Mutating a minibinder against a Prevotellaceae thioredoxin domain-containing protein

The target is a thioredoxin domain-containing protein from Prevotellaceae, possibly a single domain of it.

Target sequence: MKRKFVFLIFTYLVLASCTNSQVNTRERQIRFPKYEKFVCLGKEIPSANLKKTSMKIVMYADSTGCTGCKLQLDMWKFYIDDVRKVSNGRVSFLFYLQPRSIKELKYLLESEEFDYPVCIDIKGRFAKLNNLNGDYVCLLDKDNRIVLEGHPLQSARIKKKYFDKISQYK

Starting minibinder sequence: PPRKKNPEDLEVLREALDAYARLLDLEEEGEGSSEEARRDRETLERAKEHFRRRFGMSREDFDRDMRQRFPRRR

The two are predicted to dock like this:
Amino acid sequence: MKRKFVFLIFTYLVLASCTNSQVNTRERQIRFPKYEKFVCLGKEIPSANLKKTSMKIVMYADSTGCTGCKLQLDMWKFYIDDVRKVSNGRVSFLFYLQPRSIKELKYLLESEEFDYPVCIDIKGRFAKLNNLNGDYVCLLDKDNRIVLEGHPLQSARIKKKYFDKISQYK
Amino acid sequence: PPRKKNPEDLEVLREALDAYARLLDLEEEGEGSSEEARRDRETLERAKEHFRRRFGMSREDFDRDMRQRFPRRR
Repeated sequence: MKRKFVFLIFTYLVLASCTNSQVNTRERQIRFPKYEKFVCLGKEIPSANLKKTSMKIVMYADSTGCTGCKLQLDMWKFYIDDVRKVSNGRVSFLFYLQPRSIKELKYLLESEEFDYPVCIDIKGRFAKLNNLNGDYVCLLDKDNRIVLEGHPLQSARIKKKYFDKISQYK
Repeated sequence: PPRKKNPEDLEVLREALDAYARLLDLEEEGEGSSEEARRDRETLERAKEHFRRRFGMSREDFDRDMRQRFPRRR
């Protein structure tokens, strides 16, 4: 009879585990500043054009550290090209860059010939709105829910997760 | 600098960055002696030689550039 009792306890523990997993399924959404301006090589790009895609990769960089070192604009240019090939235009990039020096940031963008729209977020509004404490990268679905977090250019494992998710999403 | 980068140099750089990122992951996972890690080290060695020939870049300067690009992966 002890085997029946142990079996019942095991069944109860399994159900409790499933219940706990379901409690953690709610996903956070990214909120966007109401007044944002995206610029590409001196030309303003409407933010609606960037936000209508099926998925979005958000990159936020705060004003700390070495701007040229941490932005890694050449690595981002490679990654944008890779994602375009995989996604057939279904993924946009949302760069929110908080500069220490606007002149330094503009010089870096020009010198790297960074030909993708960026938001120069002088006041750090993106981080404040989303309670971010530093640099941040995530992947969003069409409803701006966070489906992955982590920097895809700092880890091949994370980059693969982004690729797999993008390939699965229609 | 206003000078455009040579397409071959960009491709070598891209391959090196991908190999370096994979190698860092493999080493953290205890796979630093794997065949995959060996291939990534070979890719890095070819890149080091390419930039030495093209620009006179020392191996130490190449290694420093790689470390600076991955600051969370000391």

All structures and effects described here are computed predictions, and none has been confirmed by experiment.

Step 1 mutates binder Lys5 to Phe, Asp25 to Glu and Phe70 to Tyr, and is predicted to weaken binding greatly. In the parent, the starting design, Asp25 hydrogen bonds to target Ser155 and the backbone of Ala156 and Arg157, while Phe70 rests against target Met75 and Gln154. The variant cannot be placed reliably, so its contacts are unknown.

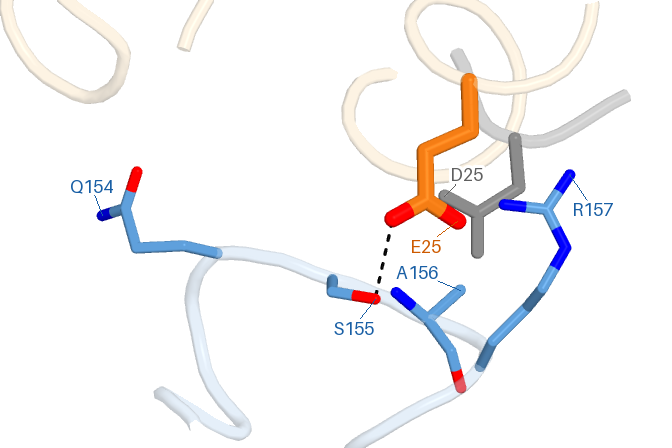
Binder Asp25 to Glu beside target Gln154 to Arg157, with the old side chain gray, the new one orange and target residues blue. Throughout, dashed lines are the polar contacts of just the one model drawn; the text counts only contacts that most of the models share.

Step 2 combines Asp25 to Glu, Arg69 to Ala and Arg72 to Ile, and predicted binding is much weaker. No dependable complex emerges. Alanine cannot reproduce the salt bridge from binder Arg69 to target Asp74, which may contribute.

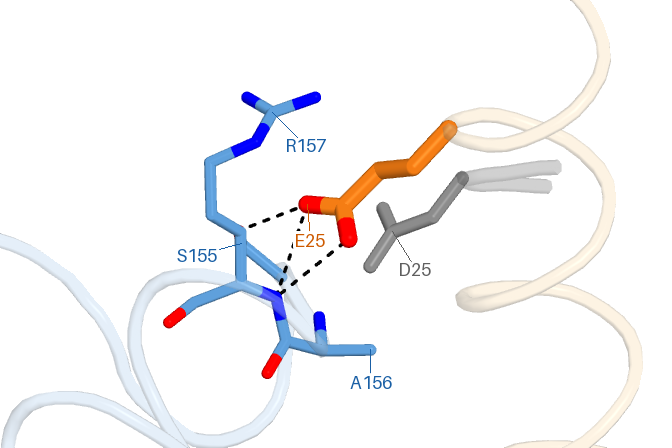
Asp25 to Glu, with target Ser155, Ala156 and Arg157.

Step 3 changes Arg69 to Ile, Phe70 to Leu and Arg72 to Lys, and is expected to hurt considerably. Ile69 still meets target Gln72 but loses the salt bridge to Asp74, and Leu70 keeps target Gln154 but leaves Met75. The binder shifts, and new contacts from its Leu10 and Leu13 apparently do not compensate.

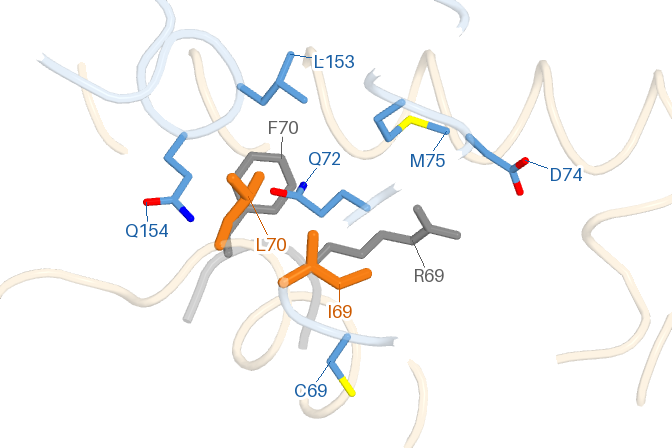
Arg69 to Ile and Phe70 to Leu, with target Gln72, Asp74, Met75 and Gln154.

Step 4 takes Lys5 to His, Arg14 to Val and Asp18 to Lys, and predicted binding is sharply reduced. The parent's Arg14 and Asp18 form salt bridges with target Asp82 and Lys159, respectively. The variant's placement is uncertain, but removing one charge and reversing the other would plausibly undo both pairs.

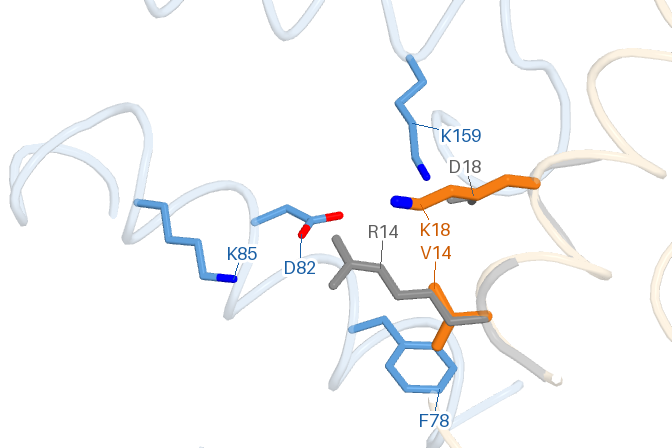
Arg14 to Val and Asp18 to Lys laid onto the parent's pose, with target Phe78, Asp82 and Lys159.

Step 5, Lys4 to Arg, Arg14 to Trp and Arg69 to Tyr, is predicted to diminish binding greatly. There is no reliable bound structure to inspect, though neutral aromatic rings cannot replace the salt bridges to target Asp82 and Asp74.

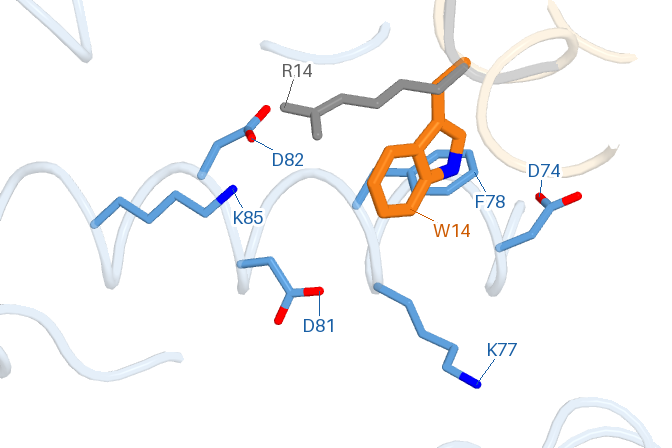
Arg14 to Trp laid onto the parent's pose, with target Asp74, Phe78 and Asp82.

Step 6 changes Ala21 to Met and Gln68 to Arg, and is predicted to strengthen binding. Ala21, in the binder's first helix, only grazes target Ala156, whereas Met21 lies along target Leu153, Gln154, Ser155 and Ala156. Arg68, in the third helix, makes firmer contact with target Cys69. The long, flexible methionine probably fills space that alanine leaves empty, although neither mutation is tested alone. Both carry forward into the new parent.

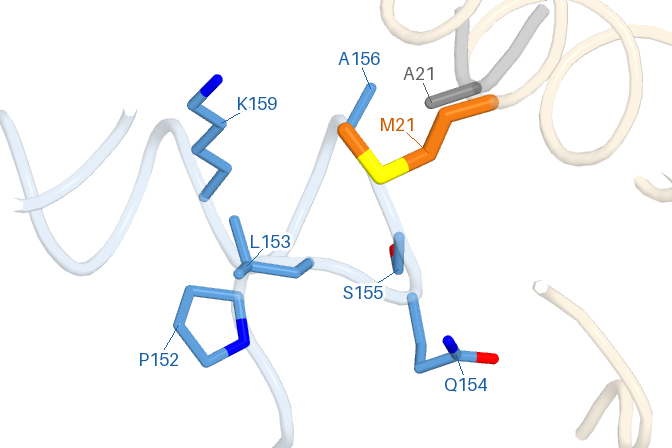
Ala21 to Met, with target Leu153, Gln154, Ser155 and Ala156.

Step 7 introduces Leu13 to Lys, Glu29 to Arg and Arg73 to Leu, and predicted binding is essentially unchanged. Lys13 keeps contact with target Phe78 and adds a salt bridge to Asp74. Meanwhile, position 29 loses its salt bridge to target Arg157, and binder Asp25 loses its hydrogen bond to target Ser155. Gains and losses may cancel, and the parent stays.

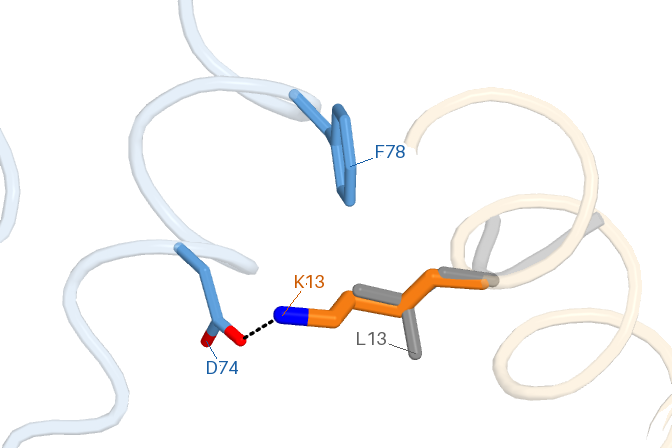
Leu13 to Lys, with target Asp74 and Phe78.

Step 8 pairs Arg14 to Phe with Arg68 to Lys, and is expected to hurt badly. The parent's Arg14 both leans on target Phe78 and pairs with Asp82. Phenylalanine could supply only the nonpolar part, a possible explanation, though the variant is too uncertainly placed to check.

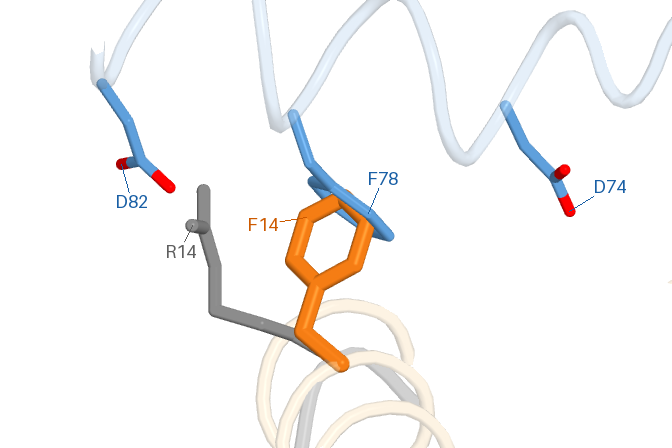
Arg14 to Phe laid onto the parent's pose, with target Asp74, Phe78 and Asp82.

Step 9 mutates Leu10 to Arg, Asp25 to Glu and Phe70 to Tyr, and predicted binding is far weaker. Arg10 gains a salt bridge to target Asp81, and Glu25 keeps aspartate's hydrogen bonds while adding a salt bridge to target Arg157. Tyr70 loses target Gln154, and binder Leu17 loses target Met75. These mixed changes do not readily explain so large a drop.

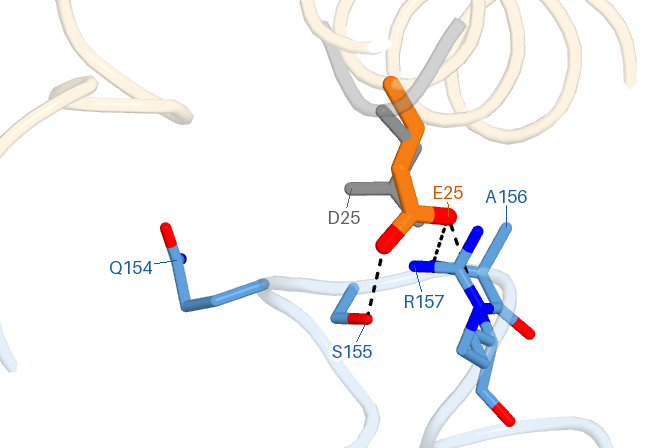
Asp25 to Glu, with target Gln154, Ser155, Ala156 and Arg157.

Step 10, Arg3 to Thr, Arg69 to Val and Phe70 to Lys, is predicted to weaken binding severely. No trustworthy arrangement is found. Valine gives up the charge that pairs with target Asp74, and lysine may be poorly suited to the spot beside nonpolar target Met75.

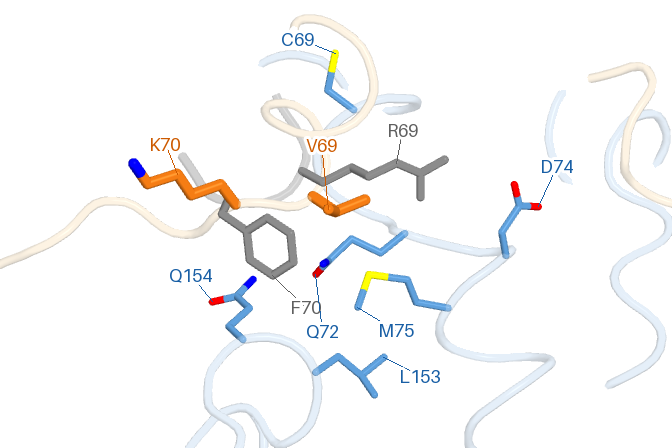
Arg69 to Val and Phe70 to Lys, with target Gln72, Asp74, Met75 and Gln154.

Step 11 changes Met21 to Trp, Asp25 to Tyr and Phe70 to Tyr, and predicted binding is greatly reduced. The parent's Met21 and Asp25 both sit against target Ser155 and Ala156. Two bulky rings may crowd that stretch, but the new contacts cannot be determined.

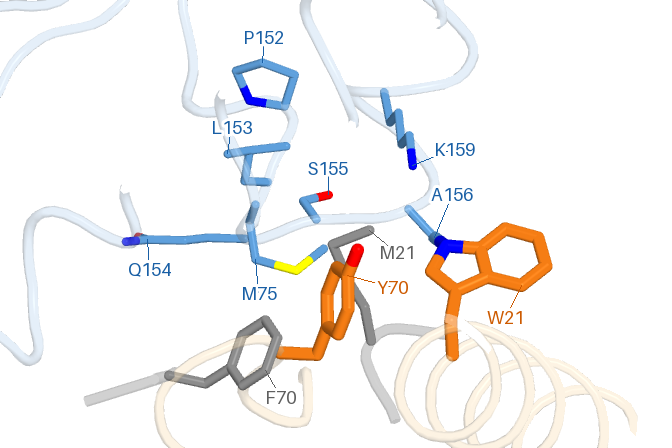
Met21 to Trp and Phe70 to Tyr, with target Met75 and Pro152 through Ala156.

Step 12 combines Leu17 to Val, Arg69 to Tyr and Arg73 to Ala, and is predicted to diminish binding markedly. The shorter Val17 hardly reaches target Met75, and Tyr69 lies against target Cys69 with no salt bridge to Asp74. The binder moves, drawing its Met21 away from target Leu153 and Ser155, which likely adds to the cost.

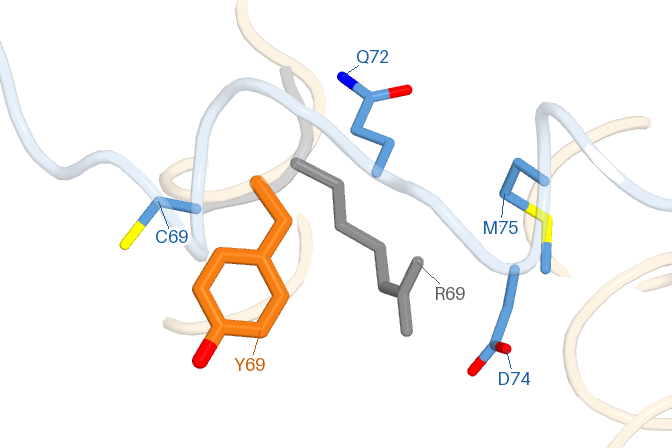
Arg69 to Tyr, with target Cys69, Gln72, Asp74 and Met75.

Step 13 takes Asp25 to Gln, Arg69 to Asn and Arg73 to Tyr, and predicted binding is much weaker. Gln25 touches target Ala156 without aspartate's hydrogen bonds, and Asn69 meets target Met75 instead of Gln72 and Asp74. The displaced binder also loses the salt bridge from its Asp18 to target Lys159. Neutral amides seem to be poor substitutes for these charged groups.

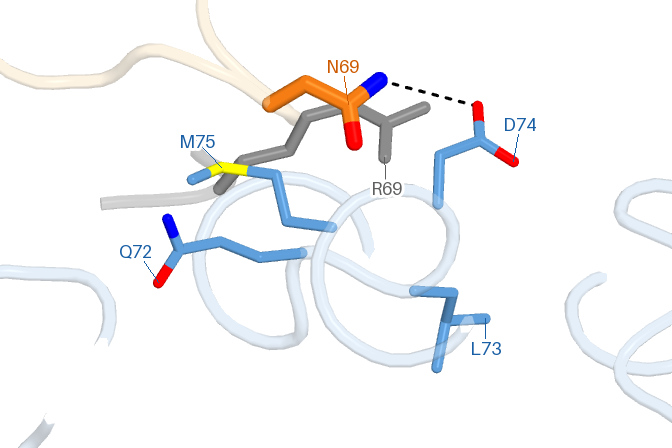
Arg69 to Asn, with the parent laid onto the new pose beside target Gln72, Asp74 and Met75.

Step 14 mutates Lys48 to Arg, Phe70 to Leu and Pro71 to Ser, and predicted binding is improved. Position 48, in the second helix, has no stable target contact before or after. Leu70 keeps target Gln154 but leaves Met75, and Ser71 only brushes the target. As the binder shifts, however, its Leu13 and Arg14 cover target Met75, and its Arg72 forms a salt bridge with target Asp135. Removing the rigid proline may let the terminal loop settle differently, though no variant isolates this. All three mutations enter the parent.

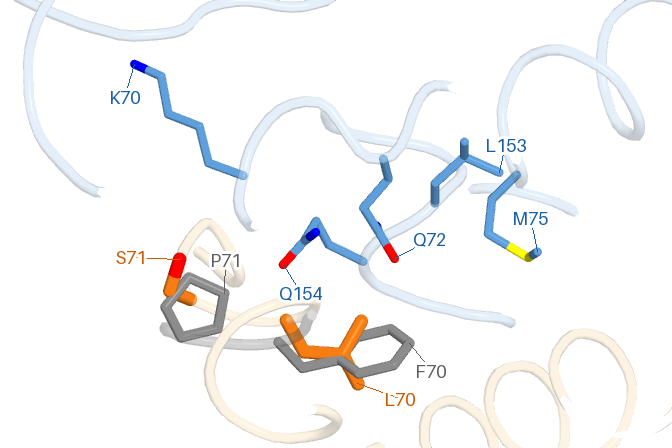
Phe70 to Leu and Pro71 to Ser, with target Lys70, Met75 and Gln154.

Step 15 changes Leu17 to Ser and reverts Arg68 to Gln and Leu70 to Phe, and is predicted to boost binding. The three positions keep their respective target partners, Met75, Cys69 and Gln154, so their own contacts do not explain the gain. It may come from binder Arg72, which adds a salt bridge to target Asp62 and settles against Thr64. This design becomes the parent.

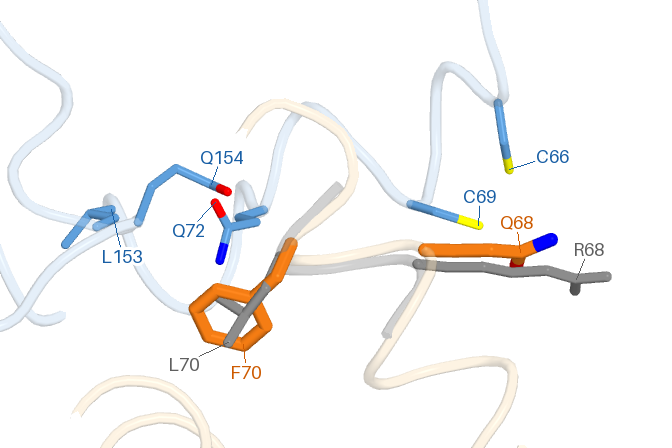
Leu70 to Phe and Arg68 to Gln, with target Cys69, Gln72 and Gln154.

Step 16, Leu13 to Ile and Arg73 to Met, is expected to hurt substantially. Ile13 only skims target Met75, where leucine fits closely. Met73 touches target Asp135, His151 and Gln154 but lacks arginine's hydrogen bonds to Gln154, and binder Arg72 lets go of target Thr64. Looser helix packing, a less anchored loop or both could be responsible.

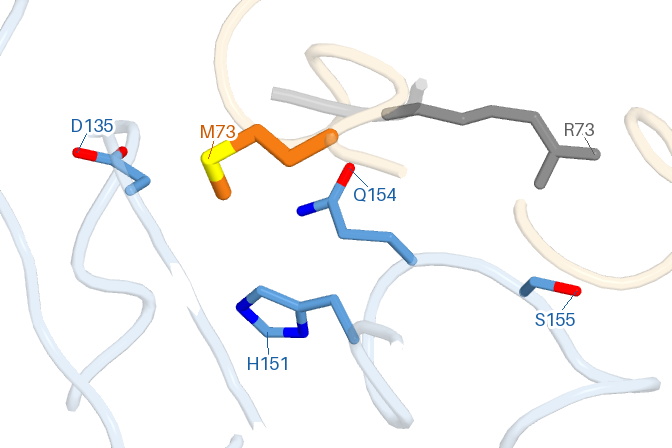
Arg73 to Met, with target Asp135, His151 and Gln154.

Step 17 pairs Leu10 to Arg with Asp25 to Glu, and predicted binding is sharply reduced. Arg10 keeps contact with target Phe78 but brings its positive charge near target Lys77. Glu25 loses the hydrogen bond to the backbone of target Arg157, and binder Leu13 slips off target Met75. Both mutations also occur in step 9, where that hydrogen bond survives, so its loss is unlikely to be the whole explanation.

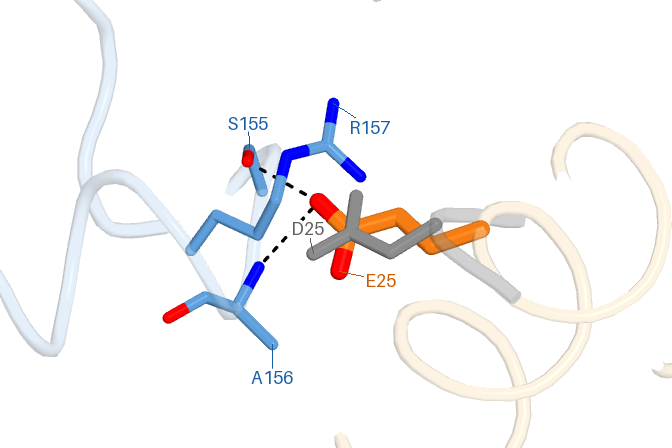
Asp25 to Glu, with target Ser155, Ala156 and Arg157.

The best design comes from step 15, with a confidently modelled interface and far stronger predicted binding than the start. Its net mutations are Leu17 to Ser, Ala21 to Met, Lys48 to Arg and Pro71 to Ser.

Final sequence: PPRKKNPEDLEVLREASDAYMRLLDLEEEGEGSSEEARRDRETLERAREHFRRRFGMSREDFDRDMRQRFSRRR

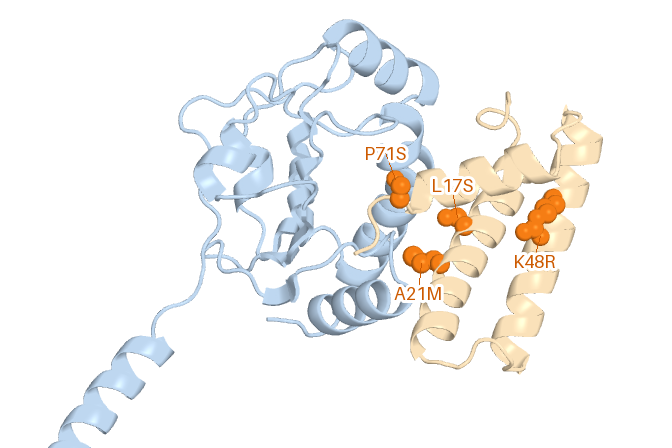
The final complex, with the target pale blue, the binder pale orange and side chains that differ from the start as orange spheres.

The predictions favor a binder whose first helix fits closely against target Leu153 through Arg157, with a flexible nonpolar methionine at 21 and a short, hydrogen-bonding aspartate at 25. On the same helix, leucines at 10 and 13 cover target Phe78 and Met75, while Arg14 and Asp18 complement target Asp82 and Lys159. A small serine suffices at 17, and the salt bridge from Glu29 appears replaceable. Toward the binder's C-terminus, the favored residues are Arg69 for target Asp74, Phe or Leu at 70 for target Gln154, Arg72 for target Asp62, Thr64 and Asp135, and Arg73 for hydrogen bonds to target Gln154.

The predictions disfavor replacing binder Arg14, Arg69 or Asp25, the last even with glutamate, since every variant that does so fares far worse. Arg at 10, Lys at 18, Trp at 21 and Tyr or Lys at 70 likewise appear only in variants with much weaker predicted binding. Because the mutations always come in groups, each of these preferences is an inference, best supported at binder positions 14, 25 and 69, where the pattern repeats.